Variants of an antibody Fv directed at ThiS

The target was the thiamine biosynthesis protein ThiS.

Target sequence: MKITFNGQVMECNAQSLQAFISATDAKEPYAVALNGQFVPRSQCQSTILSEGDSIELLSPIQGG

Starting Fv, numbered sequentially along each chain: VH: EVQLVQSGAEVKKPGASVKVSCKASGYTFTDLNIHWVRQAPGQGLEWIGGIKVEYGVYIYRRKFQGRVTMTADTSTSTVYMELSSLRSEDTAVYYCARLEDHSLHYWGQGTLVTVSS VL: DVQVTQSPSSLSASVGDRVTITCRSSQSHEGHGVPTSFSWYLHKPGKAPQLLIYEASTRASGVPDRFSGSGSGTDFTLTISSLQPEDFATYYCMQFLNFTATFGQGTKVEIK

Folding the sequences together gives this model.
């Protein structure tokens, strides 16, 4: 399945948004956007990924 | 503690496929995060892709998308990389390496793949 | 796409010399929830690469004190304080970002 993660095109087989996020070792705090829309954490497990989905992890901007 | 042992050298013709194995001994079942790196003659190191076995998630470098497939057999702690539609520029030593702390801490011995007509 | 530019491409040095190698990434880590890391590897012909430094400045287990790493943002440096005969090799930096790895092109350290 082809997806885009933080602007980078990649191929993955993760079935749910939560499975993908867990594999990235993301650290709090962050928000998740799928196809330009924020997804609440409580919905990530039930959110199924599809071909061409765009995923973004967003965190506070760090200085430097 | 972790040792990665790769399959032996391969000679292939253009258009063929090659499948390289990487077995982790010293077995840490839930922590297999295996990446593949190659070095063509006279060239630097090039990342191909990686697989995080616990979650069944793989990521391929854009350049190899459509030609590379990574799979895992968790019962044997073995990861496979298959590269299809081989070209002469795919001649390289292929390494598997285990990612820890976002760095490649443990490396396999390398597998020479030669693509020649 | 992330690009990592390593310099110099090669250098000649004598045993006992201080050697400095630099890498610059085209992208700094900002606004992303994904961890990033910068690491350094030593590679000799016929052998697998060896991790020297990870997280910019942490020496891997068994790596001698003469190896040190520094840097942040987009600019990173590996220093060998007193070059030894076994240190003649090719050195690579690598940035890990967005679950992908990008190597610099390498620096060959040759005996003078």
């Amino acid at each position: 399945m082809k997806i885009t993660f933080n602007g980078q095109v990649m191929e993955c087989n993760a079935q749910s948004l939560q499975a993908f996020i867990s594999a990235t070792d993301a650290k709090e705090p962050y928000a998740v956007a799928l196809n330009g829309q924020f997804v609440p954490r409580s919905q990530c497990q039930s959110t199924i990924l599809s071909e061409g989905d765009s995923i973004e992890l967003l965190s506070p901007i760090q200085g430097g | 503690e972790v040792q990665l042992v790769q399959s032996g050298a391969e000679v292939k013709k253009p258009g063929a496929s090659v499948k390289v194995s990487c077995k982790a001994s010293g077995y840490t079942f839930t922590d297999l995060n295996i990446h593949w790196v190659r070095q063509a003659p006279g060239q630097g190191l090039e990342w191909i892709g990686g697989i995080k076995v616990e979650y069944g998630v793989y990521i391929y470098r854009r350049k190899f998308q459509g030609r590379v497939t990574m799979t895992a057999d968790t019962s044997t702690s073995t990861v496979y990389m298959e590269l299809s539609s081989l070209r002469s520029e795919d001649t390289a030593v292929y390494y598997c390496a285990r990612l820890e702390d976002h760095s490649l801490h443990y490396w396999g011995q390398g597998t020479l793949v030669t693509v020649s007509s | 796409d992330v690009q990592v530019t390593q310099s110099p491409s090669s250098l000649s040095a004598s045993v006992g010399d201080r050697v400095t190698i630099t890498c610059r990434s085209s992208q700094s880590h900002e606004g992303h929830g994904v961890p990033t890391s910068f690491s350094w590897y030593l590679h000799k012909p016929g052998k697998a690469p060896q991790l020297l430094i990870y997280e910019a400045s942490t020496r891997a287990s068994g790596v001698p004190d003469r190896f040190s790493g520094s840097g942040s943002g987009t600019d990173f440096t590996l220093t060998i304080s007193s070059l030894q005969p076994e240190d003649f090799a090719t050195y690579y930096c690598m940035q890990f970002l967005n679950f992908t790895a990008t190597f610099g092109q390498g620096t060959k350290v040759e005996i003078k």

All structures and all shifts in binding described here came from computation, not experiment.

The first mutant carried heavy-chain Y58I, in CDR-H2, and its predicted affinity increased. The tyrosine had lain against target E11, C12 and N13, with a backbone hydrogen bond to N13. With isoleucine the Fv shifted, and the backbones of heavy-chain I58 and Y55 paired with those of target E11 and N13, respectively. A β-branched residue may have encouraged the extended conformation that suits pairing with a target strand. This mutant became the current lead.

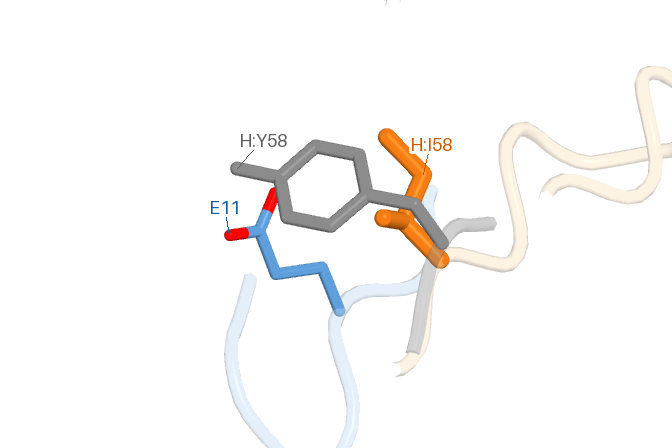
Heavy-chain Y58I beside target E11, with the old binder overlaid on the new pose, the old side chain gray, the new one orange and the target blue. Each close-up shows one of several predicted models, with close polar atoms joined by dashes; the text follows the consensus of the predictions, so the two can differ.

Heavy-chain V57G, one residue earlier, was strongly disfavored by the calculation. Valine had only grazed target M10, E11, C12 and A23, yet with glycine the Fv could not be placed reliably. The loss of nonpolar bulk or a looser loop might have been responsible.

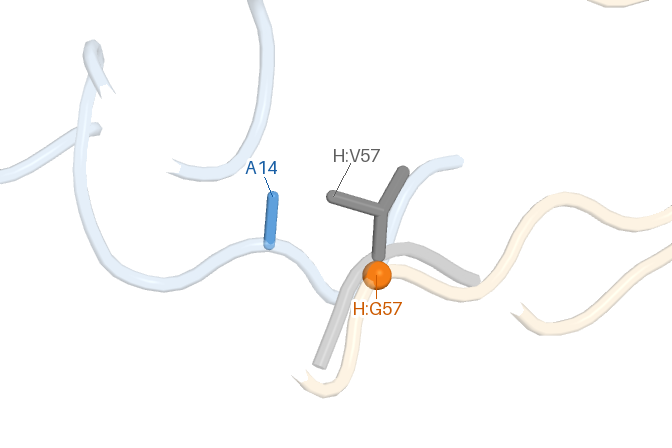
Heavy-chain V57G with target A14, the old binder overlaid on the new pose.

With heavy-chain K52P, also in CDR-H2, the Fv was far less likely to bind, by the model. Lysine had donated a hydrogen bond to the backbone of target A23, whereas the mutant settled into no trustworthy arrangement. Proline cannot donate that bond, and its ring may also have distorted the loop.

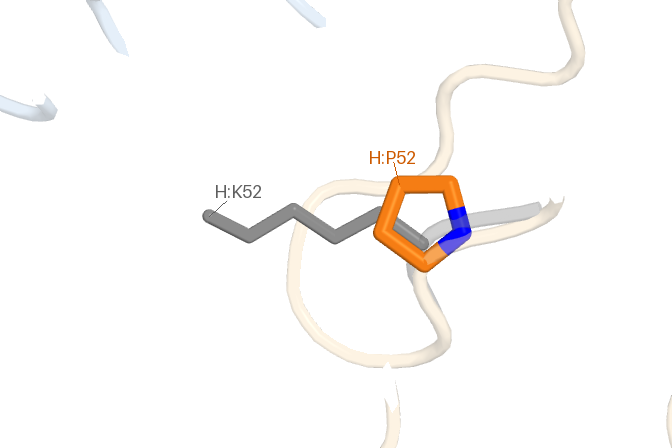
Heavy-chain K52P, the old binder overlaid on the new pose, with no target residue near enough to draw.

Predicted binding was weaker for heavy-chain Y55L, in the same loop. The tyrosine had rested on target A14 and A19 while its backbone bonded to N13. Leucine bonded to the backbone of target A14 and leaned on A23, which lost its hydrogen bond from heavy-chain K52. Added light-chain contacts, including F99 against target F20 and A23, did not compensate.

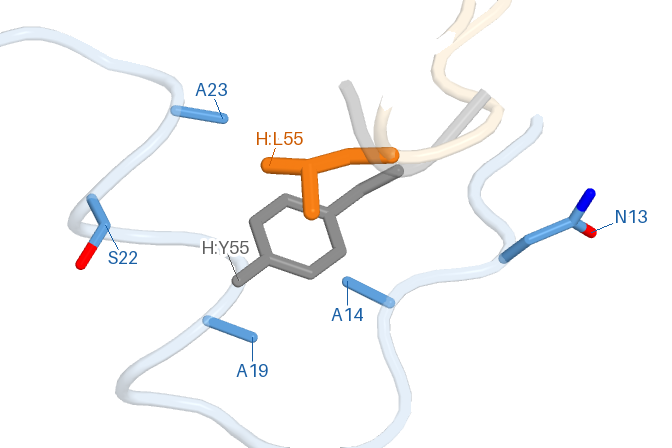
Heavy-chain Y55L among target N13, A14, A19, S22 and A23.

Heavy-chain K52D reversed a charge, and predicted affinity decreased sharply. Aspartate kept no stable contact in place of the lysine's bond to target A23, and heavy-chain Y55 lost its hold on target N13, A14 and A19. The side chain was probably too short, and its charge may have been unwelcome near target D25, the lysine's salt-bridge partner in the starting design.

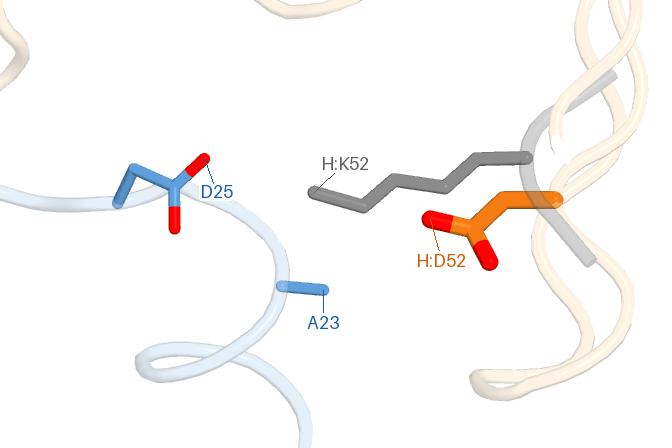
Heavy-chain K52D with target A23 and D25.

The calculation heavily disfavored heavy-chain V57N. Asparagine settled against target M10, which valine had only brushed, while light-chain G33 lost its backbone hydrogen bond to target K27. An amide is costly to remove from water, and this largely nonpolar patch probably offered little in return.

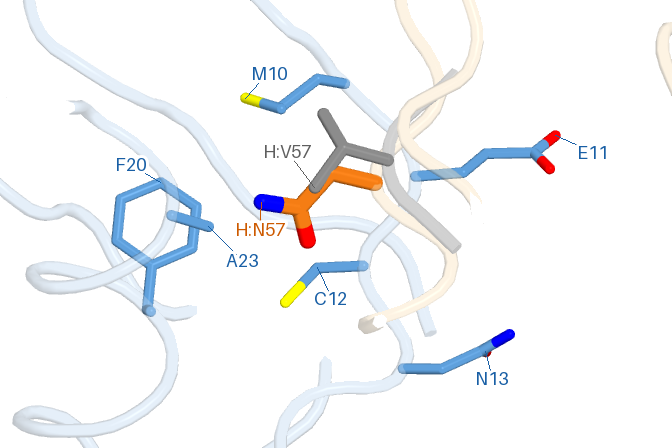
Heavy-chain V57N near target M10, C12, F20 and A23.

Heavy-chain Y55D lowered the predicted affinity. Aspartate touched target A23 but gave up the tyrosine's backbone bond to N13 and its contacts with A14 and A19. Despite some gains elsewhere, a small charged group seemed a poor cover for these alanines.

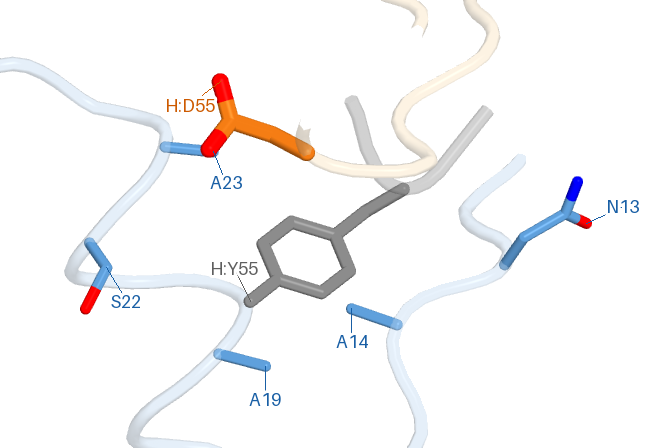
Heavy-chain Y55D among target N13, A14, A19, S22 and A23.

Light-chain T100S, in CDR-L3, left predicted binding essentially unchanged. Removing the methyl group loosened the contact with target Q8, while light-chain N98 came to rest on target F5. The methyl apparently mattered little, and the current lead kept its threonine.

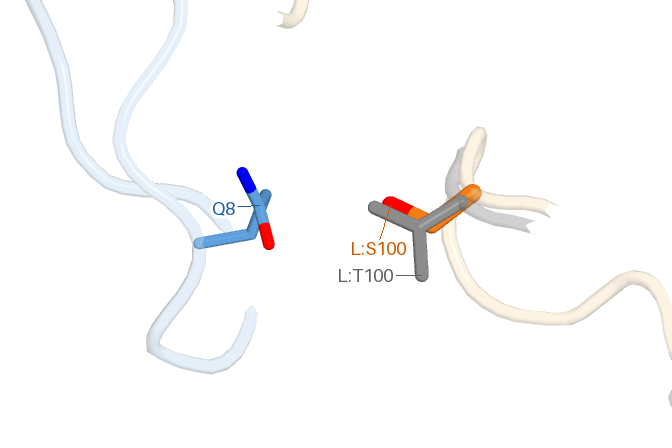
Light-chain T100S beside target Q8.

Heavy-chain V57I was favored by the calculation. Where valine had made only glancing contacts, isoleucine reached target C12 in the strand and F20 in the helix, and neighboring heavy-chain I58 closed against target E11. The extra carbon appeared to fill a hydrophobic gap, outweighing the loss of the hydrogen bond from heavy-chain K52 to target A23. The current lead now carried heavy-chain V57I/Y58I.

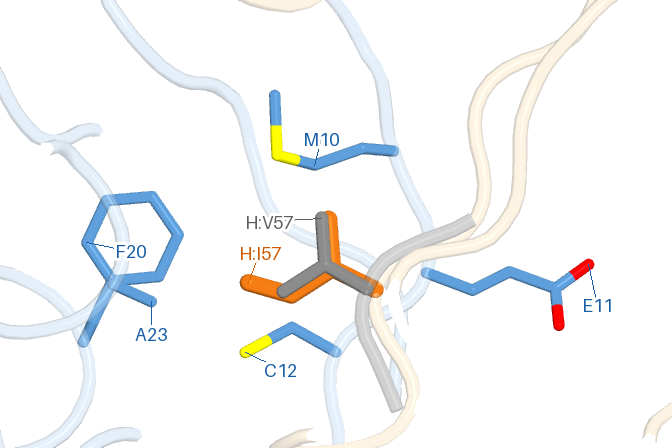
Heavy-chain V57I near target M10, C12, F20 and A23.

Heavy-chain I57F enlarged that side chain again, and predicted binding was much weaker. The ring added target M10 and A23 to the isoleucine's contacts with C12 and F20, while heavy-chain K52 lost touch with target A23. Wider contact did not explain the result, but a rigid ring may have been too bulky for the space.

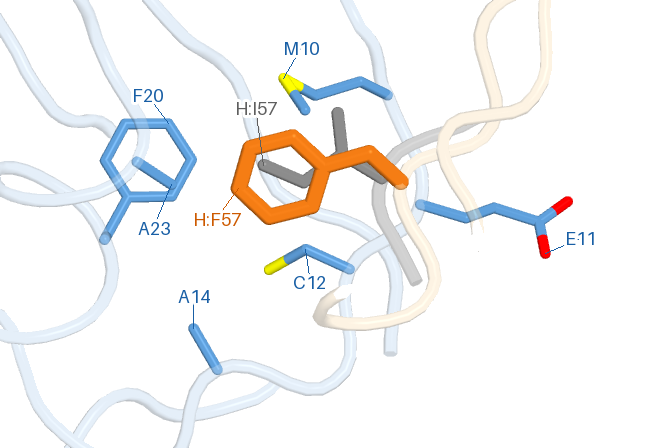
Heavy-chain I57F near target M10, C12, F20 and A23.

The heavy-chain Y55Q mutant was less likely to bind, by the model. Glutamine made backbone hydrogen bonds with target N13 and A14 and stayed against A23, but lacked the tyrosine's packing with A14 and A19. The added bond apparently could not replace a broad aromatic face.

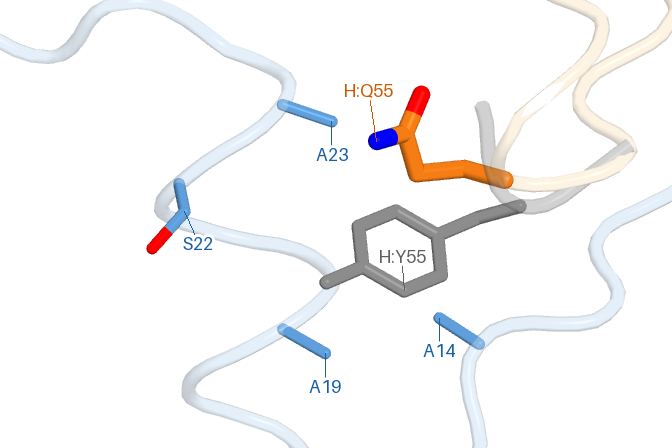
Heavy-chain Y55Q among target A14, A19, S22 and A23.

Predicted affinity decreased with heavy-chain K52Q. In the current lead lysine lay against target A23, whereas glutamine found no lasting partner. Even a neutral, flexible substitute fell short, suggesting that the lysine's reach, its positive charge or both were useful.

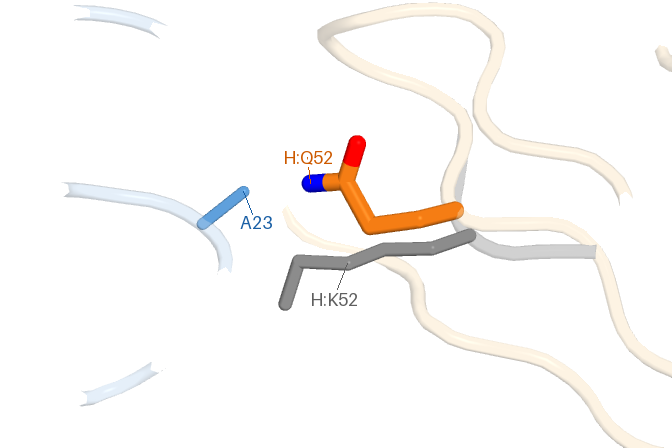
Heavy-chain K52Q beside target A23.

Light-chain L97Y, in CDR-L3, gave stronger predicted binding. Leucine had made no consistent contact, and tyrosine only skimmed target N6, so direct contact hardly explained the gain. The effect may have been indirect: light-chain N98 traded its hydrogen bond to target N6 for one to the backbone of F5, and heavy-chain K52 regained its bond to the backbone of target A23. The change joined heavy-chain V57I/Y58I in the current lead.

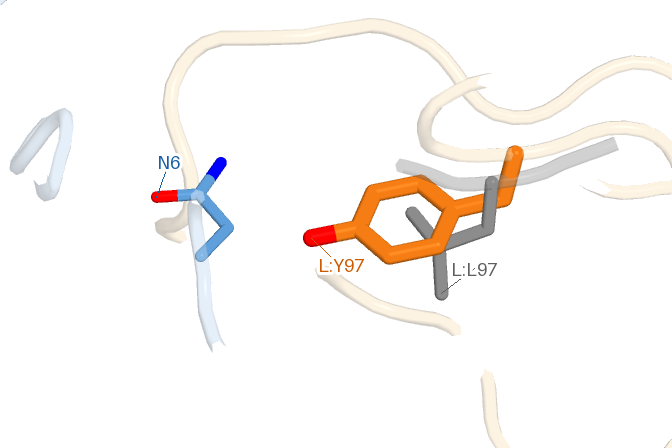
Light-chain L97Y beside target N6.

The calculation was roughly indifferent to light-chain G31Y, in CDR-L1. Glycine's backbone hydrogen bond with target S59 gave way to contact between the tyrosine and target I61. The exchange along this target loop seemed about even, and glycine was retained.

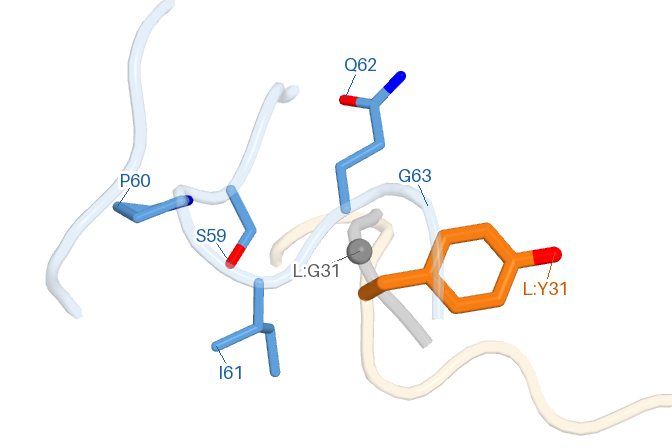
Light-chain G31Y along target S59, P60, I61, Q62 and G63.

With light-chain G33S, also in CDR-L1, predicted affinity stayed about level. Serine preserved the backbone bond to target K27, touched Y30 and L57, and hydrogen-bonded to the L57 backbone. Losses elsewhere may have offset these gains, among them the bonds from light-chain G31 and H32 to target S59 and N6. The change was not carried forward.

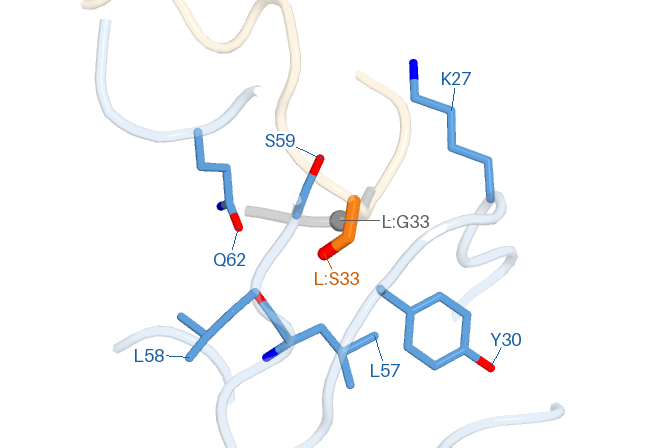
Light-chain G33S near target K27, Y30, L57 and S59.

Heavy-chain Y55I was disfavored by the calculation. Isoleucine kept the backbone bond to target N13 and the contacts with A14 and A23, but met F20 instead of A19, and heavy-chain K52 lost its hydrogen bond to target A23. Like the other replacements for this tyrosine, it failed to engage target A19, which suggested that the ring's shape and reach mattered beyond simple hydrophobicity.

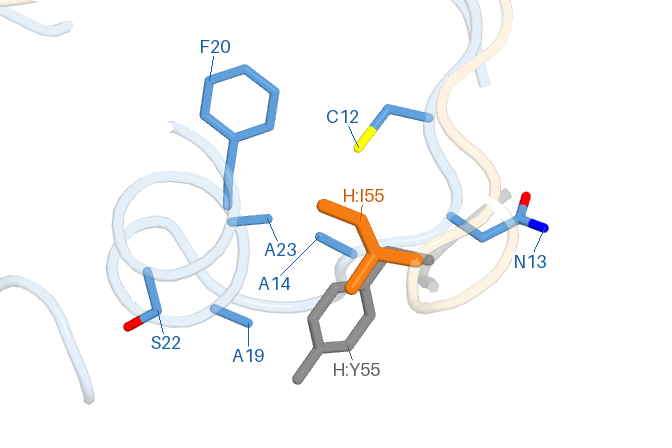
Heavy-chain Y55I among target N13, A14, A19, F20 and A23.

The best design overall combined heavy-chain V57I/Y58I with light-chain L97Y. Its predicted binding was far stronger than that of the starting Fv, and its interface was modelled with confidence.

Final sequence: VH: EVQLVQSGAEVKKPGASVKVSCKASGYTFTDLNIHWVRQAPGQGLEWIGGIKVEYGIIIYRRKFQGRVTMTADTSTSTVYMELSSLRSEDTAVYYCARLEDHSLHYWGQGTLVTVSS VL: DVQVTQSPSSLSASVGDRVTITCRSSQSHEGHGVPTSFSWYLHKPGKAPQLLIYEASTRASGVPDRFSGSGSGTDFTLTISSLQPEDFATYYCMQFYNFTATFGQGTKVEIK

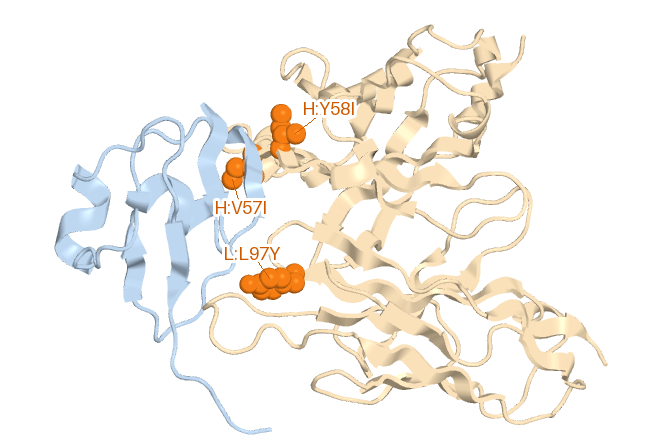
The final complex, with ThiS pale blue, the Fv pale orange and the side chains that differ from the start as orange spheres.

Taken together, the predictions favored a binder whose CDR-H2 fitted closely against the target's strand at M10 to C12 and its helix at A19 to A23. On the heavy chain, they preferred isoleucine to tyrosine at 58, where the backbone paired with target E11, and a medium-sized aliphatic side chain, isoleucine, at 57 against target F20. They also favored heavy-chain Y55 spread over target A14, A19 and A23, and the long, positive heavy-chain K52 reaching target A23.

On the light chain, N98, F99 and T100 covered the target surface formed by F5, Q8, M10 and T24, and tyrosine was preferred to leucine at neighboring position 97, perhaps as a support. CDR-L1 supplied backbone hydrogen bonds to target loops, and the larger side chains tried at its positions 31 and 33 brought no net gain.

The changes to avoid, by the model, all lay in the heavy chain: glycine, a polar amide or an aromatic ring at 57, proline, aspartate or glutamine at 52, and smaller nonaromatic residues at 55. Matching the size and chemistry of each site appeared to count for more than touching additional target residues.